# A minibinder against a Burkholderiales universal stress protein

The binder covers a largely hydrophobic surface of a universal stress protein from Burkholderiales. It pairs with the target's C-terminal strand, touches the nearby loops, and lays a helix across the target's N-terminus, sheet and first helix.

Target sequence: MYKTILVPTDGTALSDKAISAAIQYASIHKGCKIIGMTVAEPLPLTQLETFTKSQESDYLSREHKIAEERVNRIAEQAKAAGVPFDTVILQSSKPHEEIVHAAAKYDCDCIFMASNGRKGLNKLFIGSETQKVLATTSIPVLVYR

Starting binder: GRTIYENPLRGGRVAVVLSPDENRLAISDEDGNVEYIRDAENLEELERLIEELIERYERAGARAAAELLRVALFVVRWTREERRRAQ

Predicted starting complex, target first:
Amino acid sequence: MYKTILVPTDGTALSDKAISAAIQYASIHKGCKIIGMTVAEPLPLTQLETFTKSQESDYLSREHKIAEERVNRIAEQAKAAGVPFDTVILQSSKPHEEIVHAAAKYDCDCIFMASNGRKGLNKLFIGSETQKVLATTSIPVLVYR
Amino acid sequence: GRTIYENPLRGGRVAVVLSPDENRLAISDEDGNVEYIRDAENLEELERLIEELIERYERAGARAAAELLRVALFVVRWTREERRRAQ
Repeated sequence: MYKTILVPTDGTALSDKAISAAIQYASIHKGCKIIGMTVAEPLPLTQLETFTKSQESDYLSREHKIAEERVNRIAEQAKAAGVPFDTVILQSSKPHEEIVHAAAKYDCDCIFMASNGRKGLNKLFIGSETQKVLATTSIPVLVYR
Repeated sequence: GRTIYENPLRGGRVAVVLSPDENRLAISDEDGNVEYIRDAENLEELERLIEELIERYERAGARAAAELLRVALFVVRWTREERRRAQ
């Protein structure tokens, strides 16, 4: 039985299903905690160079609100299920690095993540960010596809 | 394939890829090699396959893989129950 599961979300329907499954697992396995996380893309360099201070502030505010909505869906489901949880919002152009680092930082013993890879890309049908997580993490990964 | 001498010590780099809509299970070992791929006919068969794999990995001492497969088994069972309620 896992004690702390890292559950990344990108706000897609598939990641929402992975979240639901992870929370259901934790709700019946007493002592299991969920770390819900999202990794927001940074403002592209070309737009940063042309934005006014007001435009940059508006962009950052909207991105922060979107990230909050993503992790709040995890928090709401975890609260409703009586599952202990924390939420994490990060910004990075390399989500796989943040996922692996968060797993170590929060002492997670499993990663439960969605992947939306195309058939034929690889034998596992998983996307490149997920492949990078599998290649670099030291803990078990359940991929929901 | 890997040698049997390495299987009982498989570490935390095991991965299970579960595709419930395609009744598919894949397992990657600690070296990233694909050890197992199976397309079942339905979720009931996938559930049985996972149960058999758990027993096999436990007998081989591959505790990390067996524990992760128990999560996959839970997800399959939960998915079957959800589909029954939606009907």

All structures and outcomes here are predictions from a structural model, plausible but unverified by experiment. Every edit is to the binder, and each mutant is built on and compared with the current lead, the best design so far.

## The second helix and the pairing strand

The edit p.Leu68Met replaces a leucine in the binder's second helix that contacts target Tyr2, Pro140, Val141 and Leu142. The result is a predicted loss. Methionine keeps these partners and reaches target Cys110, but binder Val71 leaves target Leu142, and binder Val17 leaves target Arg145. The longer side chain may disturb the surrounding fit.

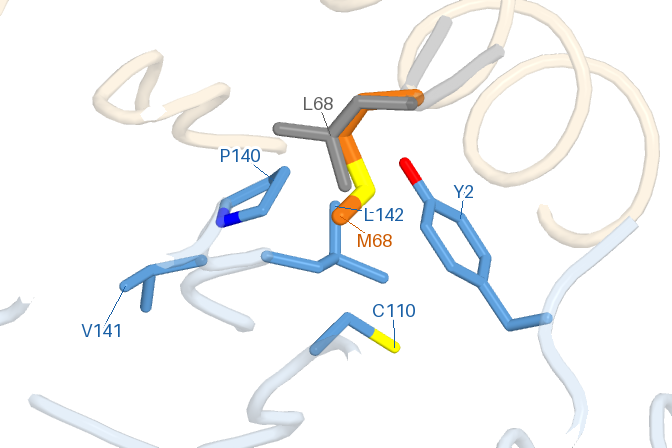
The p.Leu68Met site, with the old side chain gray, the new one orange, and target Tyr2, Cys110, Pro140, Val141 and Leu142 blue. Here and below, any dashes link polar atoms that lie close in one sampled model; the text goes by what most predictions agree on, which may be fewer bonds.

On the strand that pairs with the target, p.Val17Phe enlarges a valine lying against target Leu124, Ile126, Val143 and Arg145. The modelled interaction gets much weaker. The ring trades target Arg145 for Leu134, while binder Arg24 and Ile37 lose contact with target Lys123. Its bulk probably pushes that target loop away.

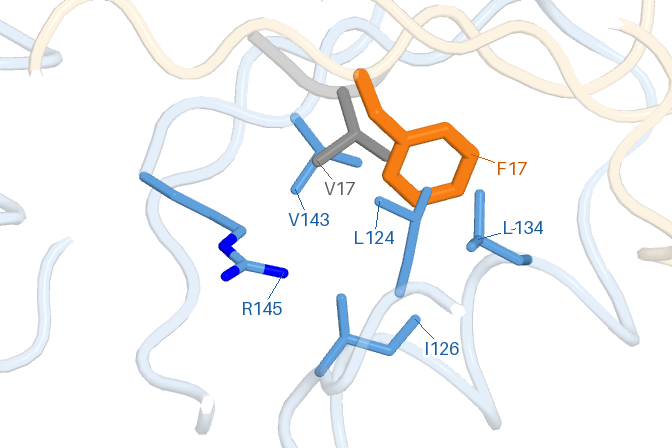
The p.Val17Phe site among target Leu124, Ile126, Leu134, Val143 and Arg145.

One mutant combines p.Glu67Leu and p.Ala72Pro in the helix. The glutamate touches target Met1 and Tyr2 and hydrogen-bonds to the Met1 backbone; the alanine only grazes target Leu142. Together the edits are expected to hurt badly. The leucine retains only Tyr2, the proline presses against Leu142, and the binder sits differently. The lost hydrogen bond and a proline within a helix could each contribute.

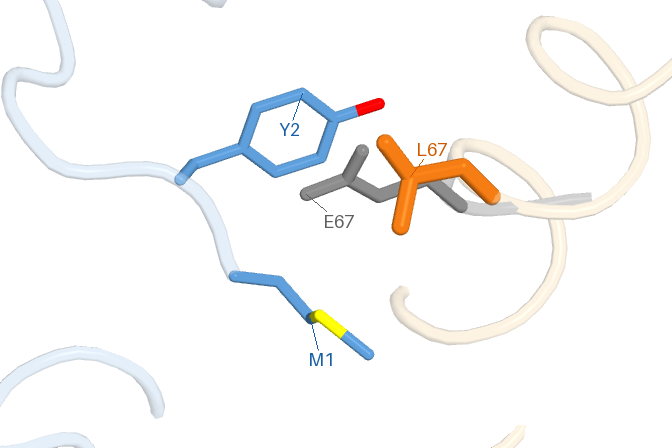
The p.Glu67Leu edit beside target Met1 and Tyr2.

## The binder's N-terminal region and the central interface

In the loop before the pairing strand, p.Gly12Leu replaces a glycine that brushes target Ser138, Ile139 and Pro140. This mutant is inferior by the score. Leucine finds no lasting partner, and binder Ile37 loses target Lys123, although binder Ser19 gains a hydrogen bond to target Arg145. The loop may need glycine's backbone freedom.

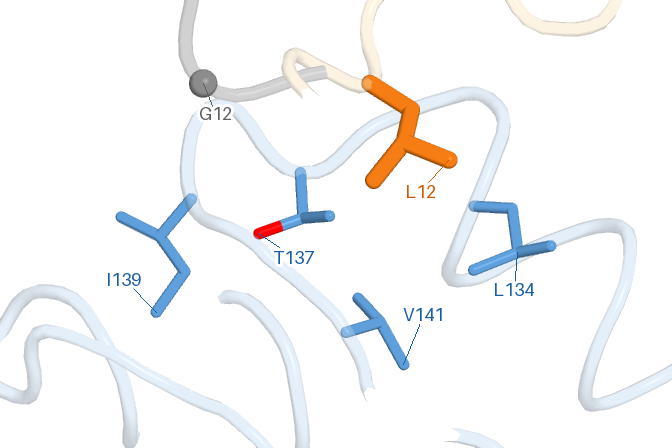
The p.Gly12Leu site near target Leu134, Thr137, Ile139 and Val141, with the old binder overlaid on the new pose.

In the same loop, p.Leu9Lys changes a leucine that makes no consistent contact with the target. The edit is expected to help, and the mutant becomes the current lead. Lysine also stays clear of the target, but binder Arg13 now touches target Ile139 and hydrogen-bonds to the backbone of target Leu134. The benefit seems indirect, perhaps because a charged residue suits a loop facing water.

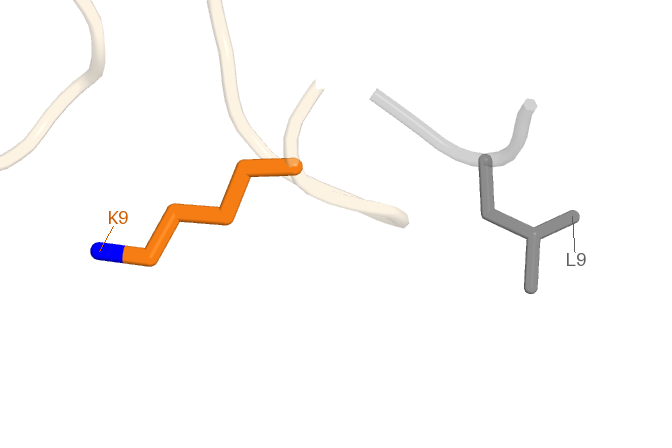
The p.Leu9Lys site, with the old binder overlaid on the new pose and no target residue near enough to draw.

The pair p.Leu68Tyr and p.Trp78Asn alters both the leucine between target Tyr2 and the C-terminal strand and a tryptophan resting on target Ser20, Ala21 and Gln24. The predicted loss is large. The binder cannot be placed reliably, so there are no new contacts to interpret. Crowding by tyrosine would fit the methionine result, but neither edit is isolated.

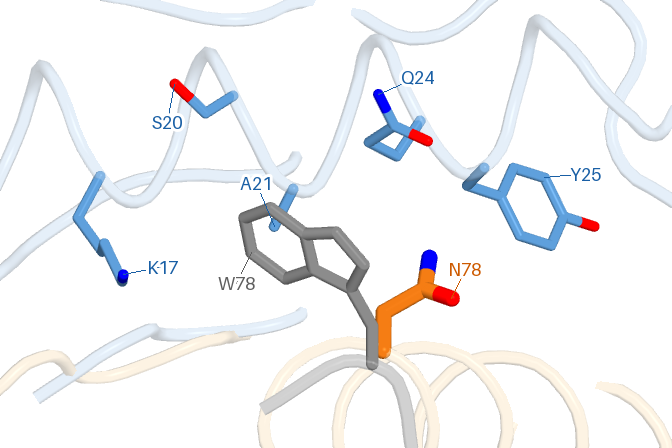
The p.Trp78Asn edit near target Lys17, Ser20, Ala21, Gln24 and Tyr25, with the mutant overlaid on the earlier pose.

Next, p.Arg2Asn and p.Arg10Pro replace arginines in the binder's first strand and the following loop, neither in sustained contact with the target. The mutant is superior by the score, and both edits join the current lead. Neither new residue engages the target, so contacts do not explain the gain. A stiffer loop or reduced positive charge might contribute.

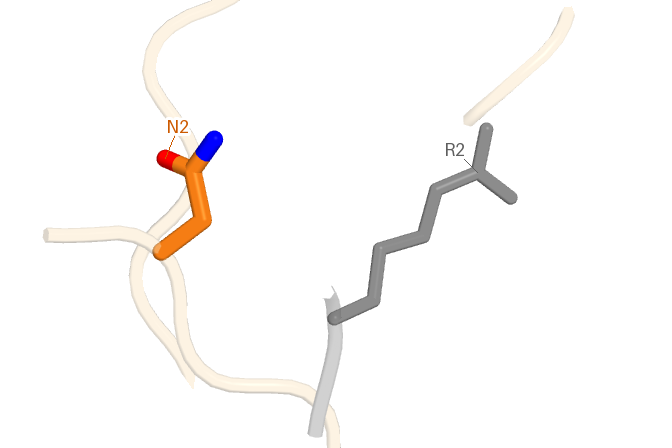
The p.Arg2Asn site, with the old binder overlaid on the new pose and no target residue within drawing range.

Another mutant carries p.Val16Trp and p.Glu22Tyr. The valine touches target Leu142 and forms backbone hydrogen bonds with target Val141 and Val143; the glutamate forms salt bridges with target Lys119 and Arg145. The combination is expected to reduce affinity sharply. No dependable binding arrangement emerges. A crowded strand, the missing negative charge, or both could be responsible.

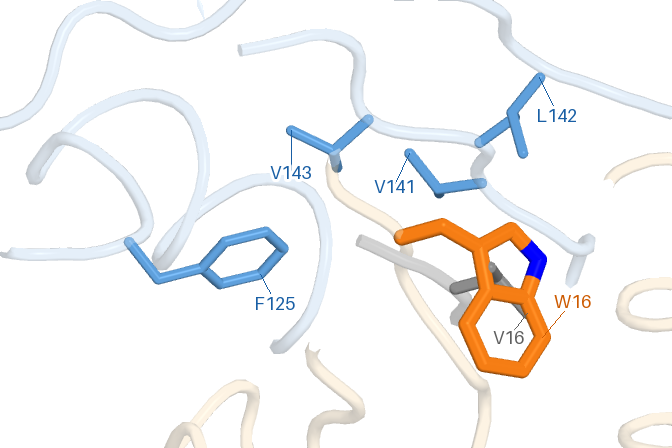
The p.Val16Trp edit with target Phe125, Val141, Leu142 and Val143.

## The ends of the pairing strand

Just before the strand, p.Val14Pro replaces a valine whose backbone hydrogen-bonds to target Val141. The modelled interaction gets stronger, and this mutant takes over as the current lead. Proline keeps the bond and rests against target Pro140. Farther away, binder Asn2 meets target Gly117 and Phe125, and binder Thr3 pairs with the backbone of target Ile126, although some contacts lapse, including binder Ala15 with target Leu134. Proline may fix the loop in a shape that brings the binder's first strand onto the target.

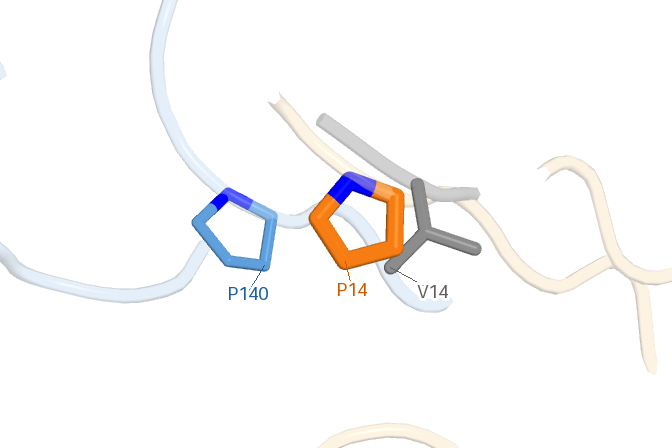
The p.Val14Pro site next to target Pro140.

Just after the strand, p.Pro20Tyr changes a proline that leans on target Tyr144. It is expected to hurt considerably. Tyrosine keeps that contact and adds a backbone hydrogen bond with target Arg145, but the newly formed contacts of binder Asn2 and Thr3 disappear. Loosening this turn may alter how the whole binder sheet sits.

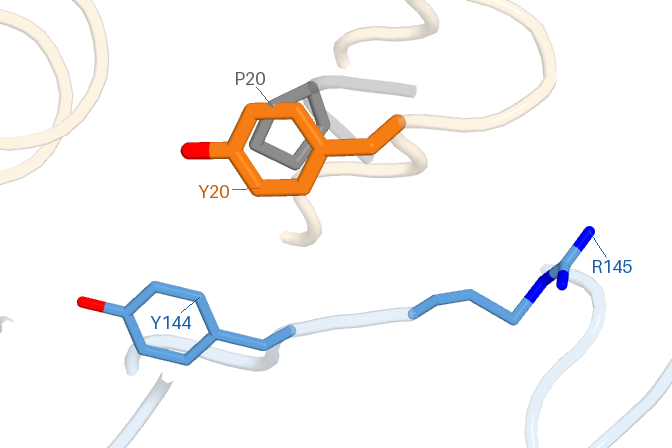
The p.Pro20Tyr site with target Tyr144 and Arg145.

The edit p.Glu22Lys reverses the charge of a glutamate that now touches target Lys119 and forms a salt bridge with target Arg145. A large predicted loss follows. Lysine holds neither partner, and the same first-strand contacts vanish. These basic target residues probably favor an acid here, which also fits the earlier mutant containing p.Glu22Tyr.

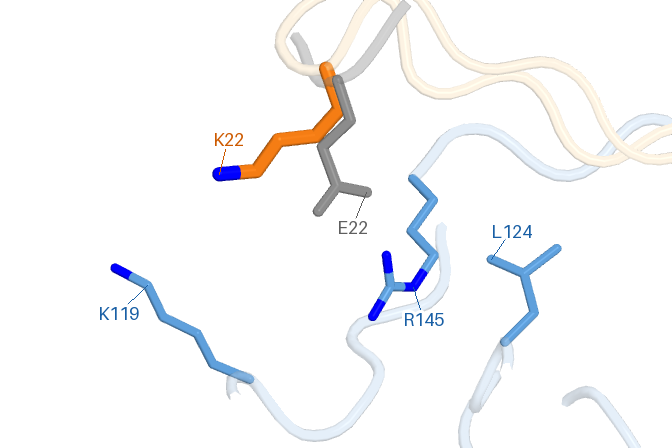
The p.Glu22Lys site near target Lys119, Leu124 and Arg145.

## The strands facing the target's long loop

In the binder's third strand, p.Ala26Gly removes a methyl group that only skims target Leu124. The mutant is far inferior by the score. Glycine makes similarly faint contact, but binder Asn2 loses target Gly117, and binder Thr3 loses its links to target Ile126 and Gln131. Glycine is a poor strand former and may loosen the sheet supporting them.

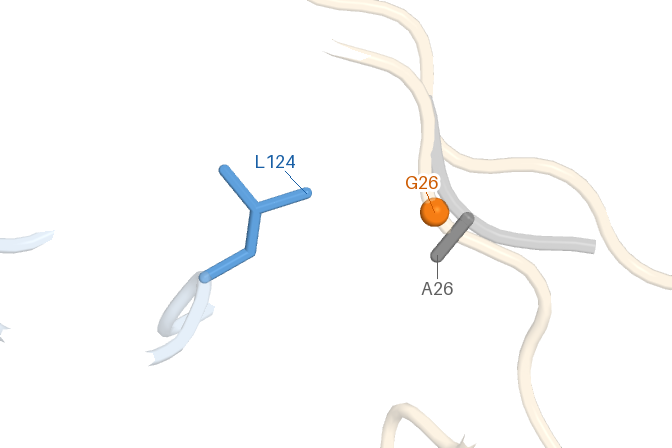
The p.Ala26Gly site beside target Leu124.

With p.Thr3Lys, the edit falls on the threonine that pairs with the backbone of target Ile126 and touches target Gln131. Predicted affinity is about unchanged, and the current lead keeps threonine. Lysine preserves both contacts, suggesting that the backbone matters more here than the side chain.

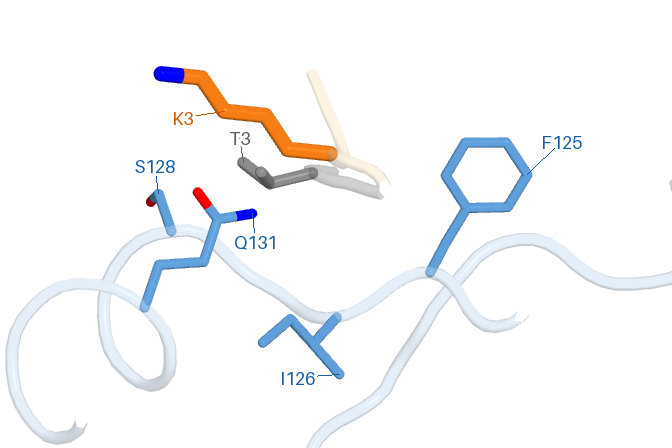
The p.Thr3Lys site with target Phe125, Ile126, Ser128 and Gln131.

## The helix over the target's sheet

The edit p.Val71Arg replaces a valine nestled among target Tyr2, Tyr25 and Leu142. It is expected to reduce affinity greatly. The binder's position becomes uncertain, probably because a long, charged side chain cannot be buried in this hydrophobic patch.

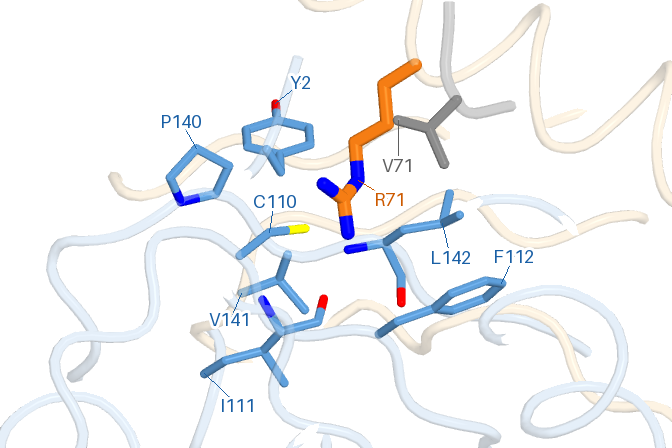
The p.Val71Arg mutant overlaid on the earlier pose, near target residues including Tyr2, Cys110, Phe112 and Leu142.

The adjacent edits p.Glu67Asn and p.Leu68Phe change the glutamate bonded to target Met1 and the leucine against target Tyr2 and Pro140 through Leu142. The modelled interaction gets far weaker. Asparagine loses Met1 and scarcely reaches Tyr2, while phenylalanine adds target Cys110. The binder moves, gaining a salt bridge from its Asp21 to target Lys17 but shedding first-strand contacts. Both the lost Met1 bond and crowding at binder position 68 would fit earlier mutants.

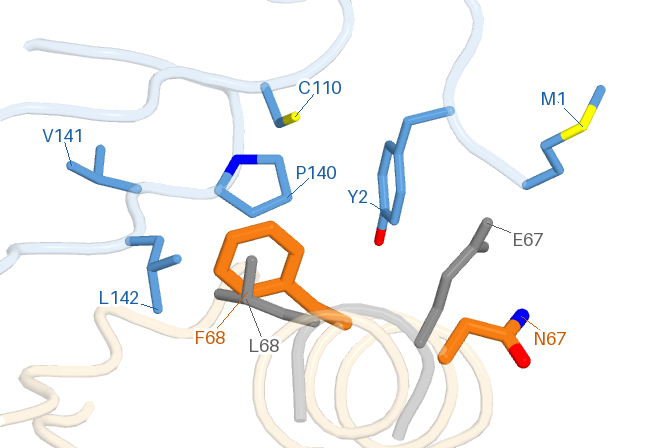
The p.Leu68Phe and p.Glu67Asn edits with target Met1, Tyr2, Cys110 and Pro140 through Leu142.

Together, p.Val16Tyr and p.Ala72Gly alter the strand valine that contacts target Leu142 and the helix alanine that grazes it. The outcome is a large predicted loss. Tyrosine keeps the backbone pairing but loses Leu142, glycine remains at the margin, and first-strand contacts drop away. An aromatic ring may be too large at binder position 16, and glycine may weaken the helix; these effects cannot be separated.

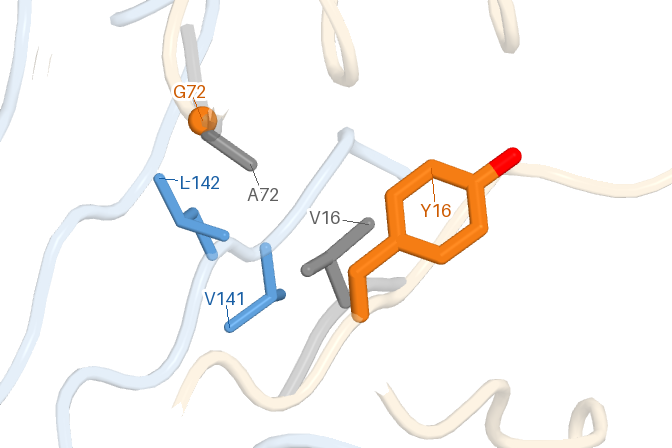
The p.Val16Tyr and p.Ala72Gly edits around target Val141 and Leu142.

## The edges of the interface

In the first strand, p.Ile4Leu swaps an isoleucine touching target Lys123 and Phe125 for its isomer. The modelled interaction holds about level, and isoleucine stays. Leucine reaches the same partners, so the site appears tolerant of either branching pattern.

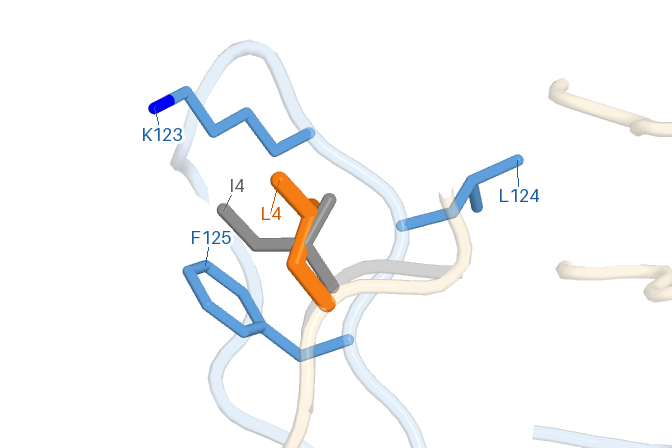
The p.Ile4Leu site with target Lys123, Leu124 and Phe125.

The edit p.Trp78His shrinks the ring lying on target Ser20, Ala21 and Gln24. It is expected neither to help nor to hurt appreciably, and tryptophan is retained. Histidine keeps Ala21 and Gln24 but not Ser20, and binder Asn2 loses target Phe125. A smaller ring seems sufficient, though this does not establish whether asparagine would be.

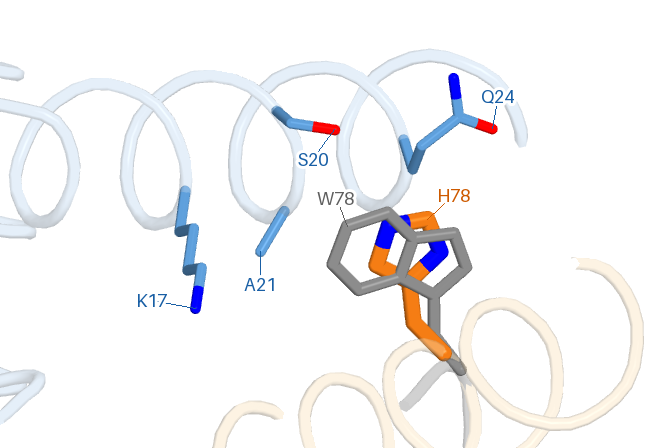
The p.Trp78His site near target Lys17, Ser20, Ala21 and Gln24.

## The whole interface

The best design carries p.Arg2Asn, p.Leu9Lys, p.Arg10Pro and p.Val14Pro, and is far superior to the start by the score, with a confidently predicted interface.

Final binder: GNTIYENPKPGGRPAVVLSPDENRLAISDEDGNVEYIRDAENLEELERLIEELIERYERAGARAAAELLRVALFVVRWTREERRRAQ

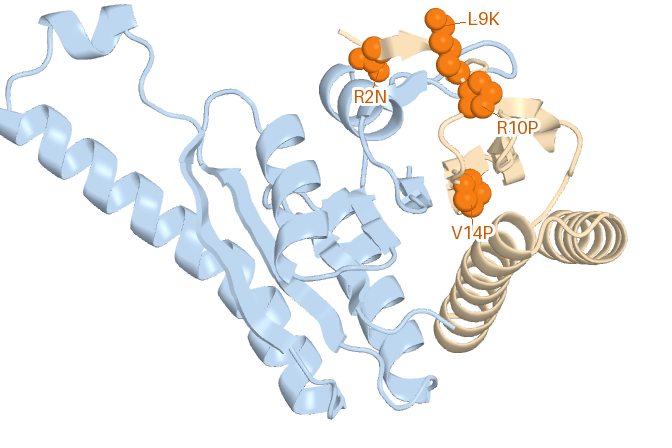
The final complex, with the target pale blue, the binder pale orange, and side chains that differ from the start as orange spheres.

The predictions favor a binder that pairs its backbone with two stretches of the target. Binder Pro14, Val16 and Leu18 run along target Val141, Val143 and Arg145, while binder Gly1, Thr3 and Tyr5 meet target Ser128, Ile126 and Leu124.

For side chains, they favor compact hydrophobic residues in the middle of the interface: valine at binder positions 16, 17 and 71, and leucine at 68. Binder Phe74, Val75 and a ring at 78 cover the target's first helix. An acid at binder position 22 suits target Lys119 and Arg145, and binder Glu67 holds the target's N-terminus, although the evidence for positions 16 and 67 comes only from paired edits.

The predicted gains come from the binder's N-terminal region, apparently through loop shape more than added bulk. The predictions favor keeping binder Gly12, Pro14, Pro20 and Ala26, and avoiding larger or charged residues in the hydrophobic center, a positive charge at position 22, and probably proline or glycine within the helix.